Side-chain changes in a nanobody designed against YgiN

The site posed a problem of mixed chemistry. Its helices, strands and loops placed acidic and amide side chains close to leucines, valines and prolines, so a binder had to cover nonpolar surface while accommodating the polar groups beside it. The target was the quinol monooxygenase YgiN from Novosphingobium, and the binder was a 125-residue nanobody. All structures, and whether each change helped or hurt binding, were computed predictions that no measurement confirmed.

Target sequence: MQITAIVRLEVKPESMDAISATMREAIDVASAKPDCAMIDVTLAANDDPVMYLYEKWSSQDALDAHVASDFMQDLLGKLPGWLTAPPQVTIARTLQNEPVEG

Starting nanobody: QVQLVESGGGVVQPGRSLRLSCAASGSLSDLNVIGWYRQAPGKQRELVASIIVANGRKNYADSVKGRFTISRDNSKNTMYLQMNSLKPEDTAVYYCYAIEVPRRGSLTMEIDFYWGQGTQVTVSS

Computed backbone of the complex, before any changes:
């Protein structure tokens, strides 16, 4: 079942350049994985130091494996120094309109 | 909940060594990332070293590679930072930290950050 991870990051203004560089690497790493259908990293439109991530993964297991990877664990270890609050993560599933014939 | 308590800070001359300890009230094995941050006067808190709990992989800031070594003893729920060849630039408050990713089953979650109280390291002649 495809899932979407929606992430909100409140970034220290002085850390925006550093976290942006890491997020560009995160896009490359995630998008290279076949189980990642989409990753989009965006900034608040009003110049608030807030990032929003949109990621689509083929399954919860695929997302869990990505989070457990060395790259993601290294990134997690850096977040406390870049953020003013812990990340907020929402997990959603894709709305399905054609049930499987059973 | 995990509580972290640092010890081992002090004042030392350049070129000397210190070993920091961080005792955890819970199991280190239940965490995702453990490690050390530091904050020098007037600067932001920066990552020094970390361990990925699941596989033991260690990471170091470029400024400390070859001089600092992070380690852990799961039987004592304690992690360590061995700091060799200390420089005046290493002067900072050192914080142990941990990250816990909550198990799924929630529609909204916050990743848990845990911090120790900090221990001062001062490197000066």
């Amino acid at each position: 079942m495809q899932i979407t991870a929606i992430v909100r990051l409140e970034v220290k203004p002085e850390s925006m350049d550093a976290i942006s560089a890491t997020m560009r690497e995160a896009i490359d790493v995630a998008s290279a994985k076949p189980d990642c259908a989409m990753i989009d990293v965006t900034l608040a439109a009003n110049d608030d130091p807030v990032m929003y991530l949109y990621e689509k993964w083929s399954s919860q297991d695929a997302l869990d494996a990505h989070v457990a990877s060395d790259f993601m664990q290294d990134l997690l270890g850096k977040l406390p120094g870049w953020l003013t609050a812990p990340p907020q993560v929402t997990i959603a599933r894709t709305l399905q309109n054609e049930p499987v014939e059973g | 909940q995990v509580q972290l308590v640092e010890s081992g800070g002090g004042v030392v001359q350049p070129g000397r060594s210190l070993r920091l300890s961080c005792a955890a009230s819970g199991s280190l094995s239940d965490l995702n990332v453990i490690g050390w941050y530091r904050q020098a006067p007037g600067k932001q808190r920066e990552l020094v070293a970390s361990i990925i709990v699941a596989n033991g992989r260690k990471n170091y800031a470029d400024s400390v590679k070859g001089r600092f070594t992070i380690s852990r003893d799961n039987s004592k729920n304690t992690m360590y930072l061995q700091m060799n060849s200390l420089k005046p630039e290493d002067t900072a408050v050192y914080y142990c930290y941990a990250i816990e990713v909550p198990r799924r089953g929630s529609l909204t979650m916050e990743i848990d950050f845990y911090w120790g109280q900090g221990t001062q390291v001062t490197v000066s002649s």

Numbering ran sequentially along each chain and followed no antibody scheme. In the starting model, the binder's CDR1 and CDR2 faced target D70, Q73 and D74, while CDR3 and nearby framework residues covered the surface around target P80. CDR3 also reached a target strand at V89 and I91. Each mutant was compared with the parent sequence, meaning the best design up to that point.

Mutant 1. F113L came out behind in the prediction. In the parent sequence, this CDR3 phenylalanine lay against target L79, P80, P86 and P87. With leucine, the complex could not be modelled reliably, so no new contacts could be assigned. A broad aromatic ring may have covered this proline-rich surface better than a smaller, branched side chain could.

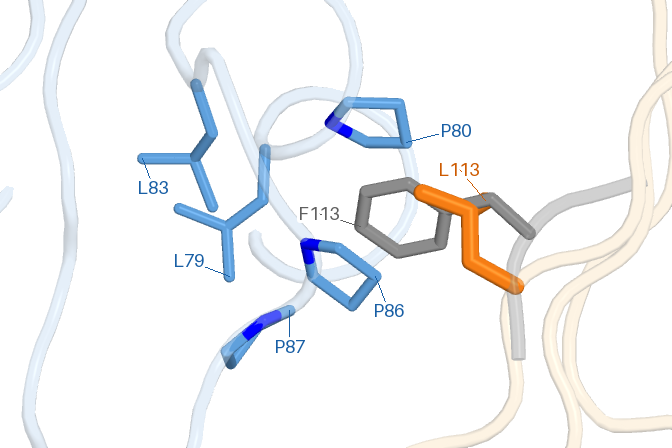
F113L near target L79, P80, L83, P86 and P87, with the old side chain gray, the new one orange and target residues blue. In every panel, a dashed line is a polar contact in that particular model; the text follows the consensus of the predictions, so the two can differ.

Mutant 2. The predicted effect of R104L was negative. The CDR3 arginine had rested against target Q60 and formed salt bridges with D61 and D64, whereas leucine made no lasting contact. In this pose the position faced an acidic patch, and losing the complementary charge was the likely cost.

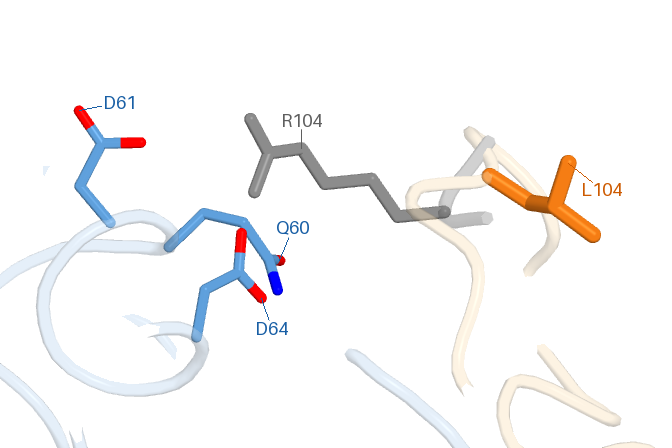
R104L and target Q60, D61 and D64.

Mutant 3. R57S ranked lower in the prediction. This CDR2 arginine had lain along target D70 and paired with the carboxylates of both D70 and D74. Serine only grazed D70. Being short and neutral, it presumably offered little to the acidic face of that helix.

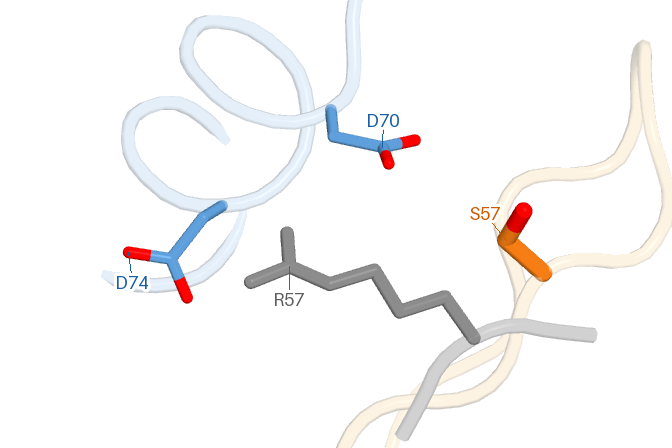
R57S beside target D70 and D74.

Mutant 4. For I111L, the prediction was negative. The binder's CDR3 isoleucine had contacted target P87, and the leucine version gave no trustworthy binding pose. Both residues are hydrophobic and of equal size, so the position of the branch may have mattered, either for fit or for loop conformation. The uncertain model left that unresolved.

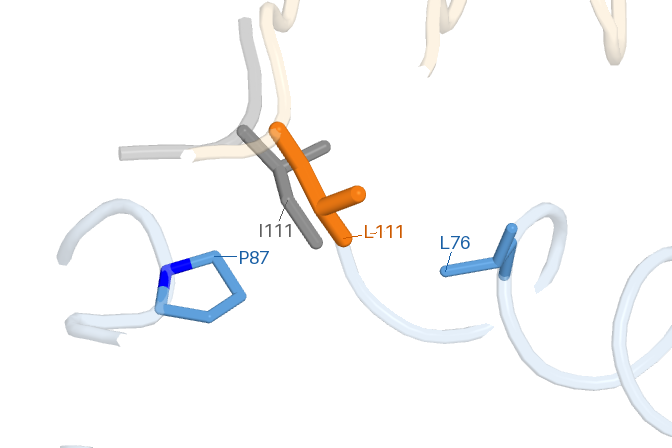
I111L with target L76 and P87.

Mutant 5. R57K came out ahead in the prediction and became the parent sequence. The binder lost the arginine's salt bridges to target D70 and D74, and lysine only brushed D70, so the contacts did not explain the gain. Serine had made similarly faint contact and fared worse, which suggested that a positive charge near these aspartates was useful even without tight pairing.

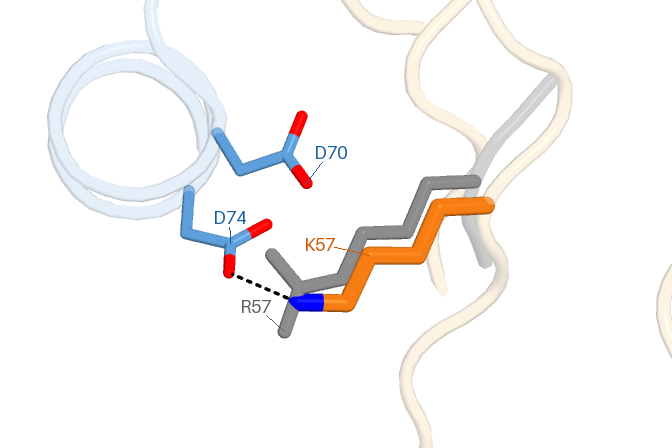
R57K near target D70 and D74.

Mutant 6. N32W fell behind the new parent sequence in the prediction. The CDR1 asparagine had hydrogen-bonded to target Q73, while tryptophan spread across V67, Q73 and L76. The added surface contact evidently did not pay for the change, perhaps because the bulky ring fitted less well beside Q73 than an amide did.

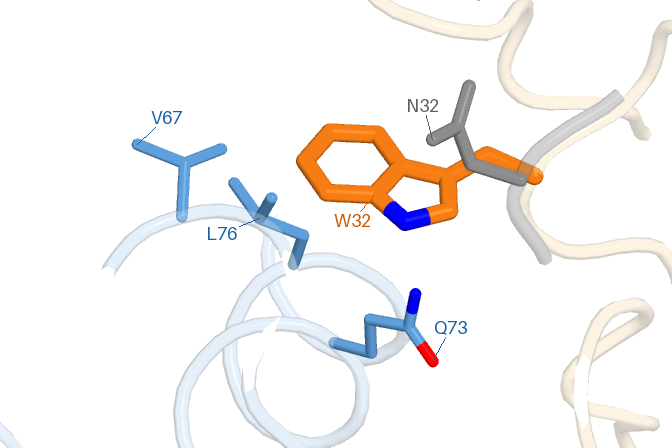
N32W with target V67, Q73 and L76.

Mutant 7. N59D had a negative predicted effect. In the parent sequence, this CDR2 asparagine was in marginal contact with target D74, and aspartate held no stable contact at all. Repulsion between the carboxylates was a plausible cause. Elsewhere, binder I111 gained contact with target V89, and binder N32 lost its hydrogen bond to target Q73.

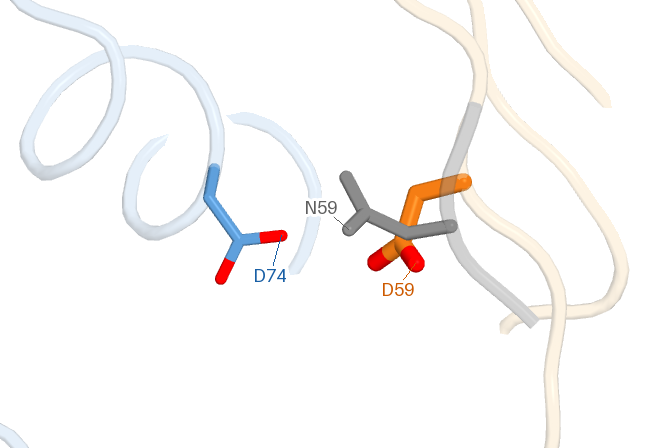
N59D near target D74.

Mutant 8. The prediction ranked I52N lower. The CDR2 isoleucine had leaned on target Q73 and D74, but asparagine kept only Q73. Binder I111 gained a backbone hydrogen bond to target P87 and contact with V89, while the bond between binder N32 and target Q73 disappeared. Polar residues still have nonpolar carbon stems, and isoleucine may have covered these better than asparagine.

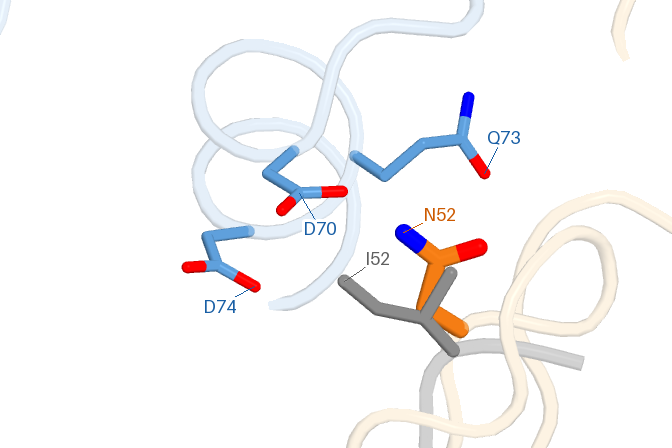
I52N beside target D70, Q73 and D74.

Mutant 9. L107M came out about level in the prediction and was not kept. The CDR3 leucine had only skimmed target I91, and methionine skimmed both V89 and I91. Such light contact probably gave little basis for preferring either hydrophobic residue. Binder N32 again lost its bond to target Q73, so that loss did not always bring a penalty.

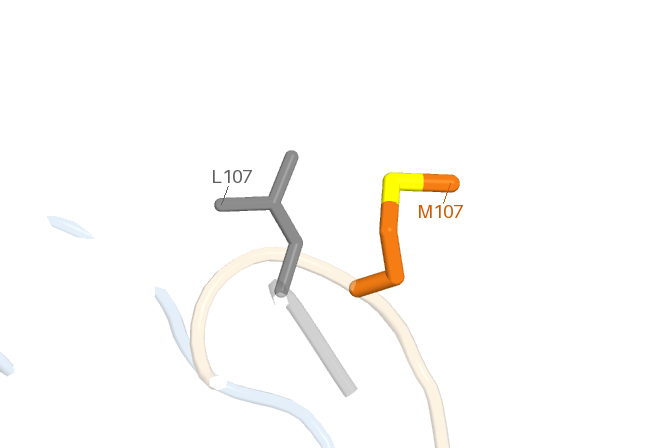
L107M, with no target residue close enough to be drawn.

Mutant 10. F113M came out far behind in the prediction. Methionine at this CDR3 position kept contact with target P80, P86 and P87 but lost the phenylalanine's contact with L79. The bond from binder N32 to target Q73 also went, although mutant 9 had tolerated that. Together with F113L, the result suggested that this patch needed the breadth and rigidity of a ring as well as hydrophobicity.

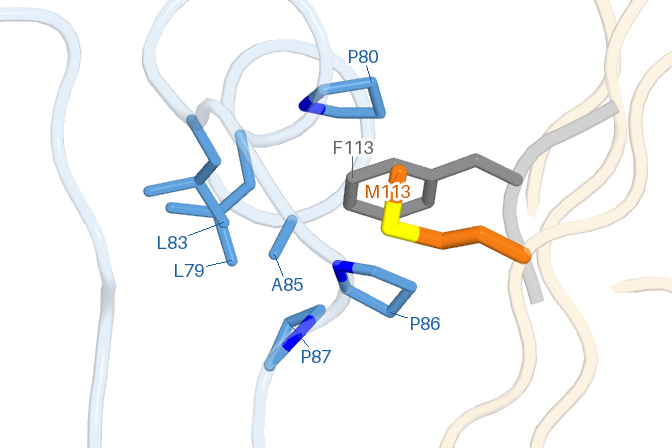
F113M among target L79, P80, L83, A85, P86 and P87.

Mutant 11. I99V ranked far higher in the prediction and was carried forward alongside R57K. The CDR3 isoleucine had touched target L76, G77 and P80, and valine retained L76 and P80. Further along the loop, binder T108 gained a hydrogen bond to target T90, binder E110 met target P86, and binder I111 formed a backbone hydrogen bond with target P87. Removing a single carbon may have relieved crowding against the helix and let CDR3 settle more closely.

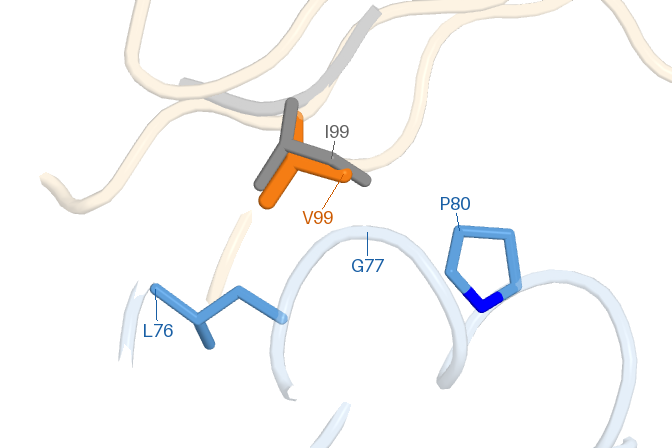
I99V with target L76, G77 and P80.

Mutant 12. The predicted effect of S106P was positive, and it joined R57K and I99V in the parent sequence. Neither serine nor proline at this CDR3 position made sustained contact with the target, but the neighbouring contacts shifted. Binder L107 reached target M1, and binder M109 gained target L63 and V67. Binder R104 gave up target Q60 and its salt bridges to D61 and D64. Proline restricts the backbone, and it may have favored a loop shape that exchanged exposed ion pairs for hydrophobic burial.

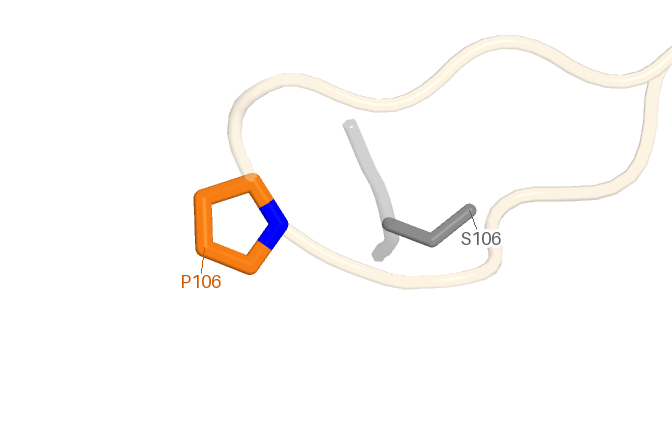
S106P, with the old binder overlaid on the new pose and no target residue near enough to be drawn.

Mutant 13. M109R ranked lower in the prediction. The CDR3 methionine had nestled among target L63, V67, V89 and I91, whereas arginine made only a backbone hydrogen bond to V89. Binder L107 also lost target M1. New contacts from binder V101, T108 and E110 to target L76, T90 and P86, respectively, did not compensate. A charged side chain was probably a poor match for this nonpolar cluster.

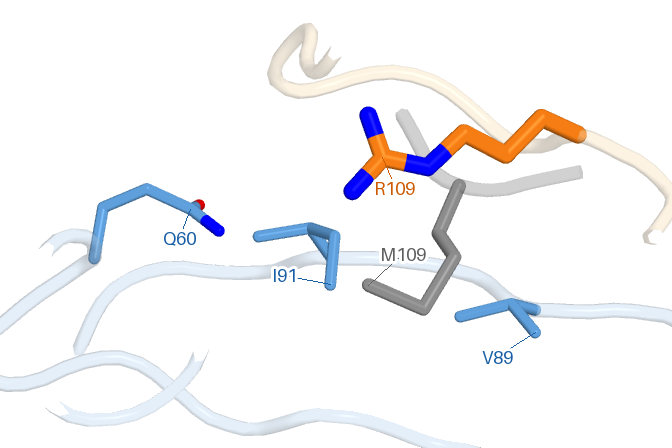
R109 replacing M109 near target Q60, V89 and I91, with the old binder overlaid on the new pose.

Mutant 14. R104P left the predicted ranking essentially unchanged and was not adopted. Neither residue at this CDR3 position had a persistent target contact. The contrast with R104L was consistent with the rearrangement after S106P: once the arginine had left target D61 and D64, replacing it appeared to cost little.

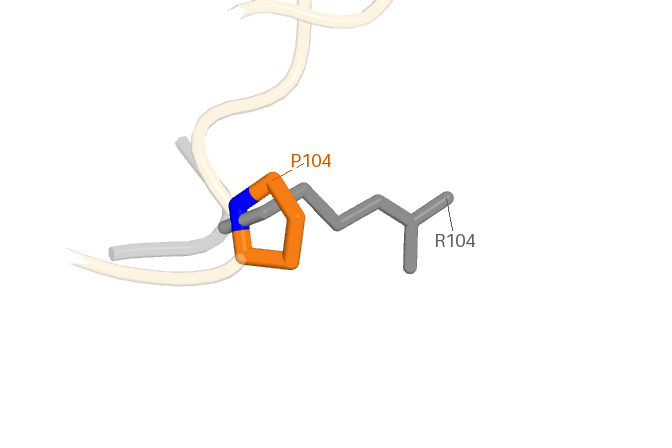
R104P, with no target residue within drawing range.

Mutant 15. D112I was about neutral in the prediction, and the parent sequence stood. Although flanked in CDR3 by the contacting residues I111 and F113, neither the aspartate nor the isoleucine engaged the target consistently. Added hydrophobicity presumably had nothing to cover there.

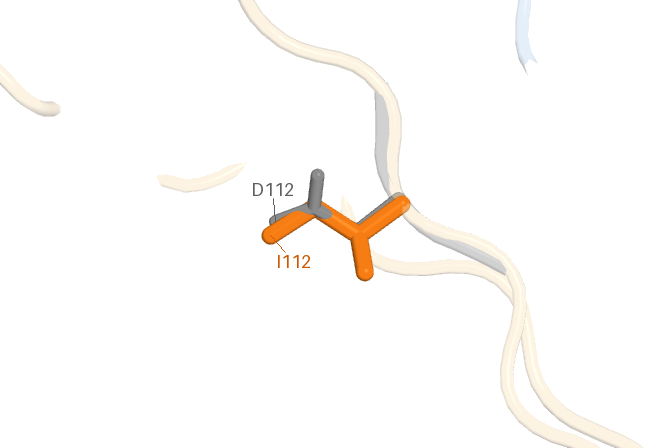
D112I, with no target residue near enough to be shown.

Mutant 16. The prediction placed N32Q roughly even with the parent sequence, so asparagine stayed. Both CDR1 amides hydrogen-bonded to target Q73. The position seemed to accept an extra methylene when the polar group was preserved, although it had not accepted tryptophan without a cost.

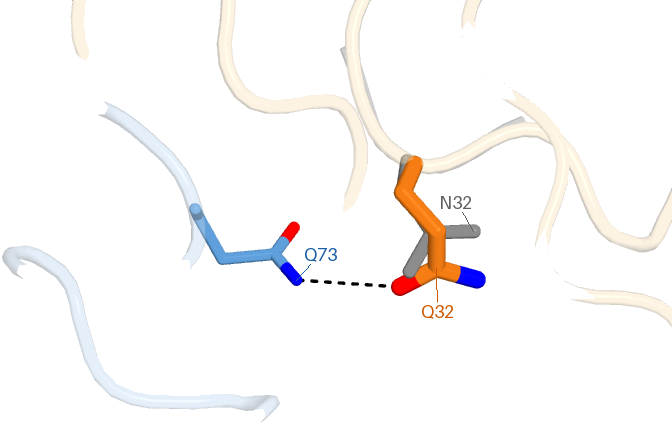
N32Q beside target Q73.

The best design overall carried R57K/I99V/S106P. It ranked far higher than the starting nanobody in the prediction, and its interface was modelled with confidence.

Final nanobody: QVQLVESGGGVVQPGRSLRLSCAASGSLSDLNVIGWYRQAPGKQRELVASIIVANGKKNYADSVKGRFTISRDNSKNTMYLQMNSLKPEDTAVYYCYAVEVPRRGPLTMEIDFYWGQGTQVTVSS

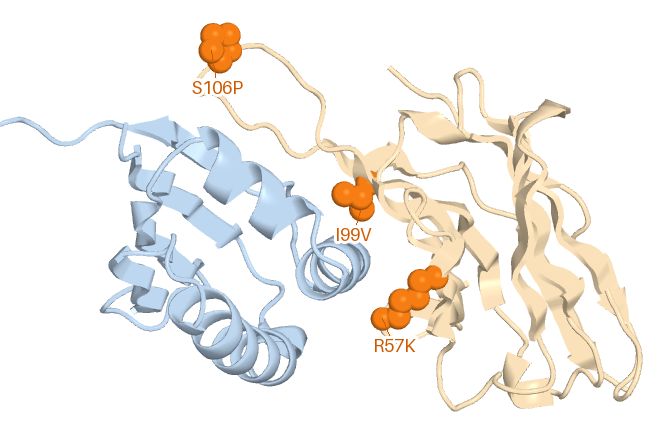
The whole final complex, with the target pale blue, the binder pale orange and the side chains that differ from the start as orange spheres.

Against this target, the predictions favored a hydrophobic CDR3 with closely matched side-chain shapes. At binder position 113 they preferred phenylalanine, which finally covered target L79, P80, L83, P86 and P87. They preferred the compact valine at 99 against target L76 and P80, isoleucine at 111 against L76 and P87, and methionine at 109 among L63, V67, V89 and I91. Proline at binder position 106 seemed to help through loop shape. Binder Y37, Y97 and W115 also surrounded target P80, with the tyrosines hydrogen-bonding to nearby backbone, but these were never varied.

Along the polar helix face, the predictions favored lysine at binder position 57, which formed a salt bridge with target D74 in the final model. They also favored isoleucine at 52 against target D70 and Q73, and either amide at 32 to bond with Q73. Binder positions 104, 107 and 112 tolerated the changes tried, although 104 did so only after it had left its acidic partners. The changes to avoid, by the same predictions, were leucine or methionine at binder position 113, leucine at 111, arginine at 109, tryptophan at 32, asparagine at 52, and a lost positive charge or added negative charge facing target D70 and D74.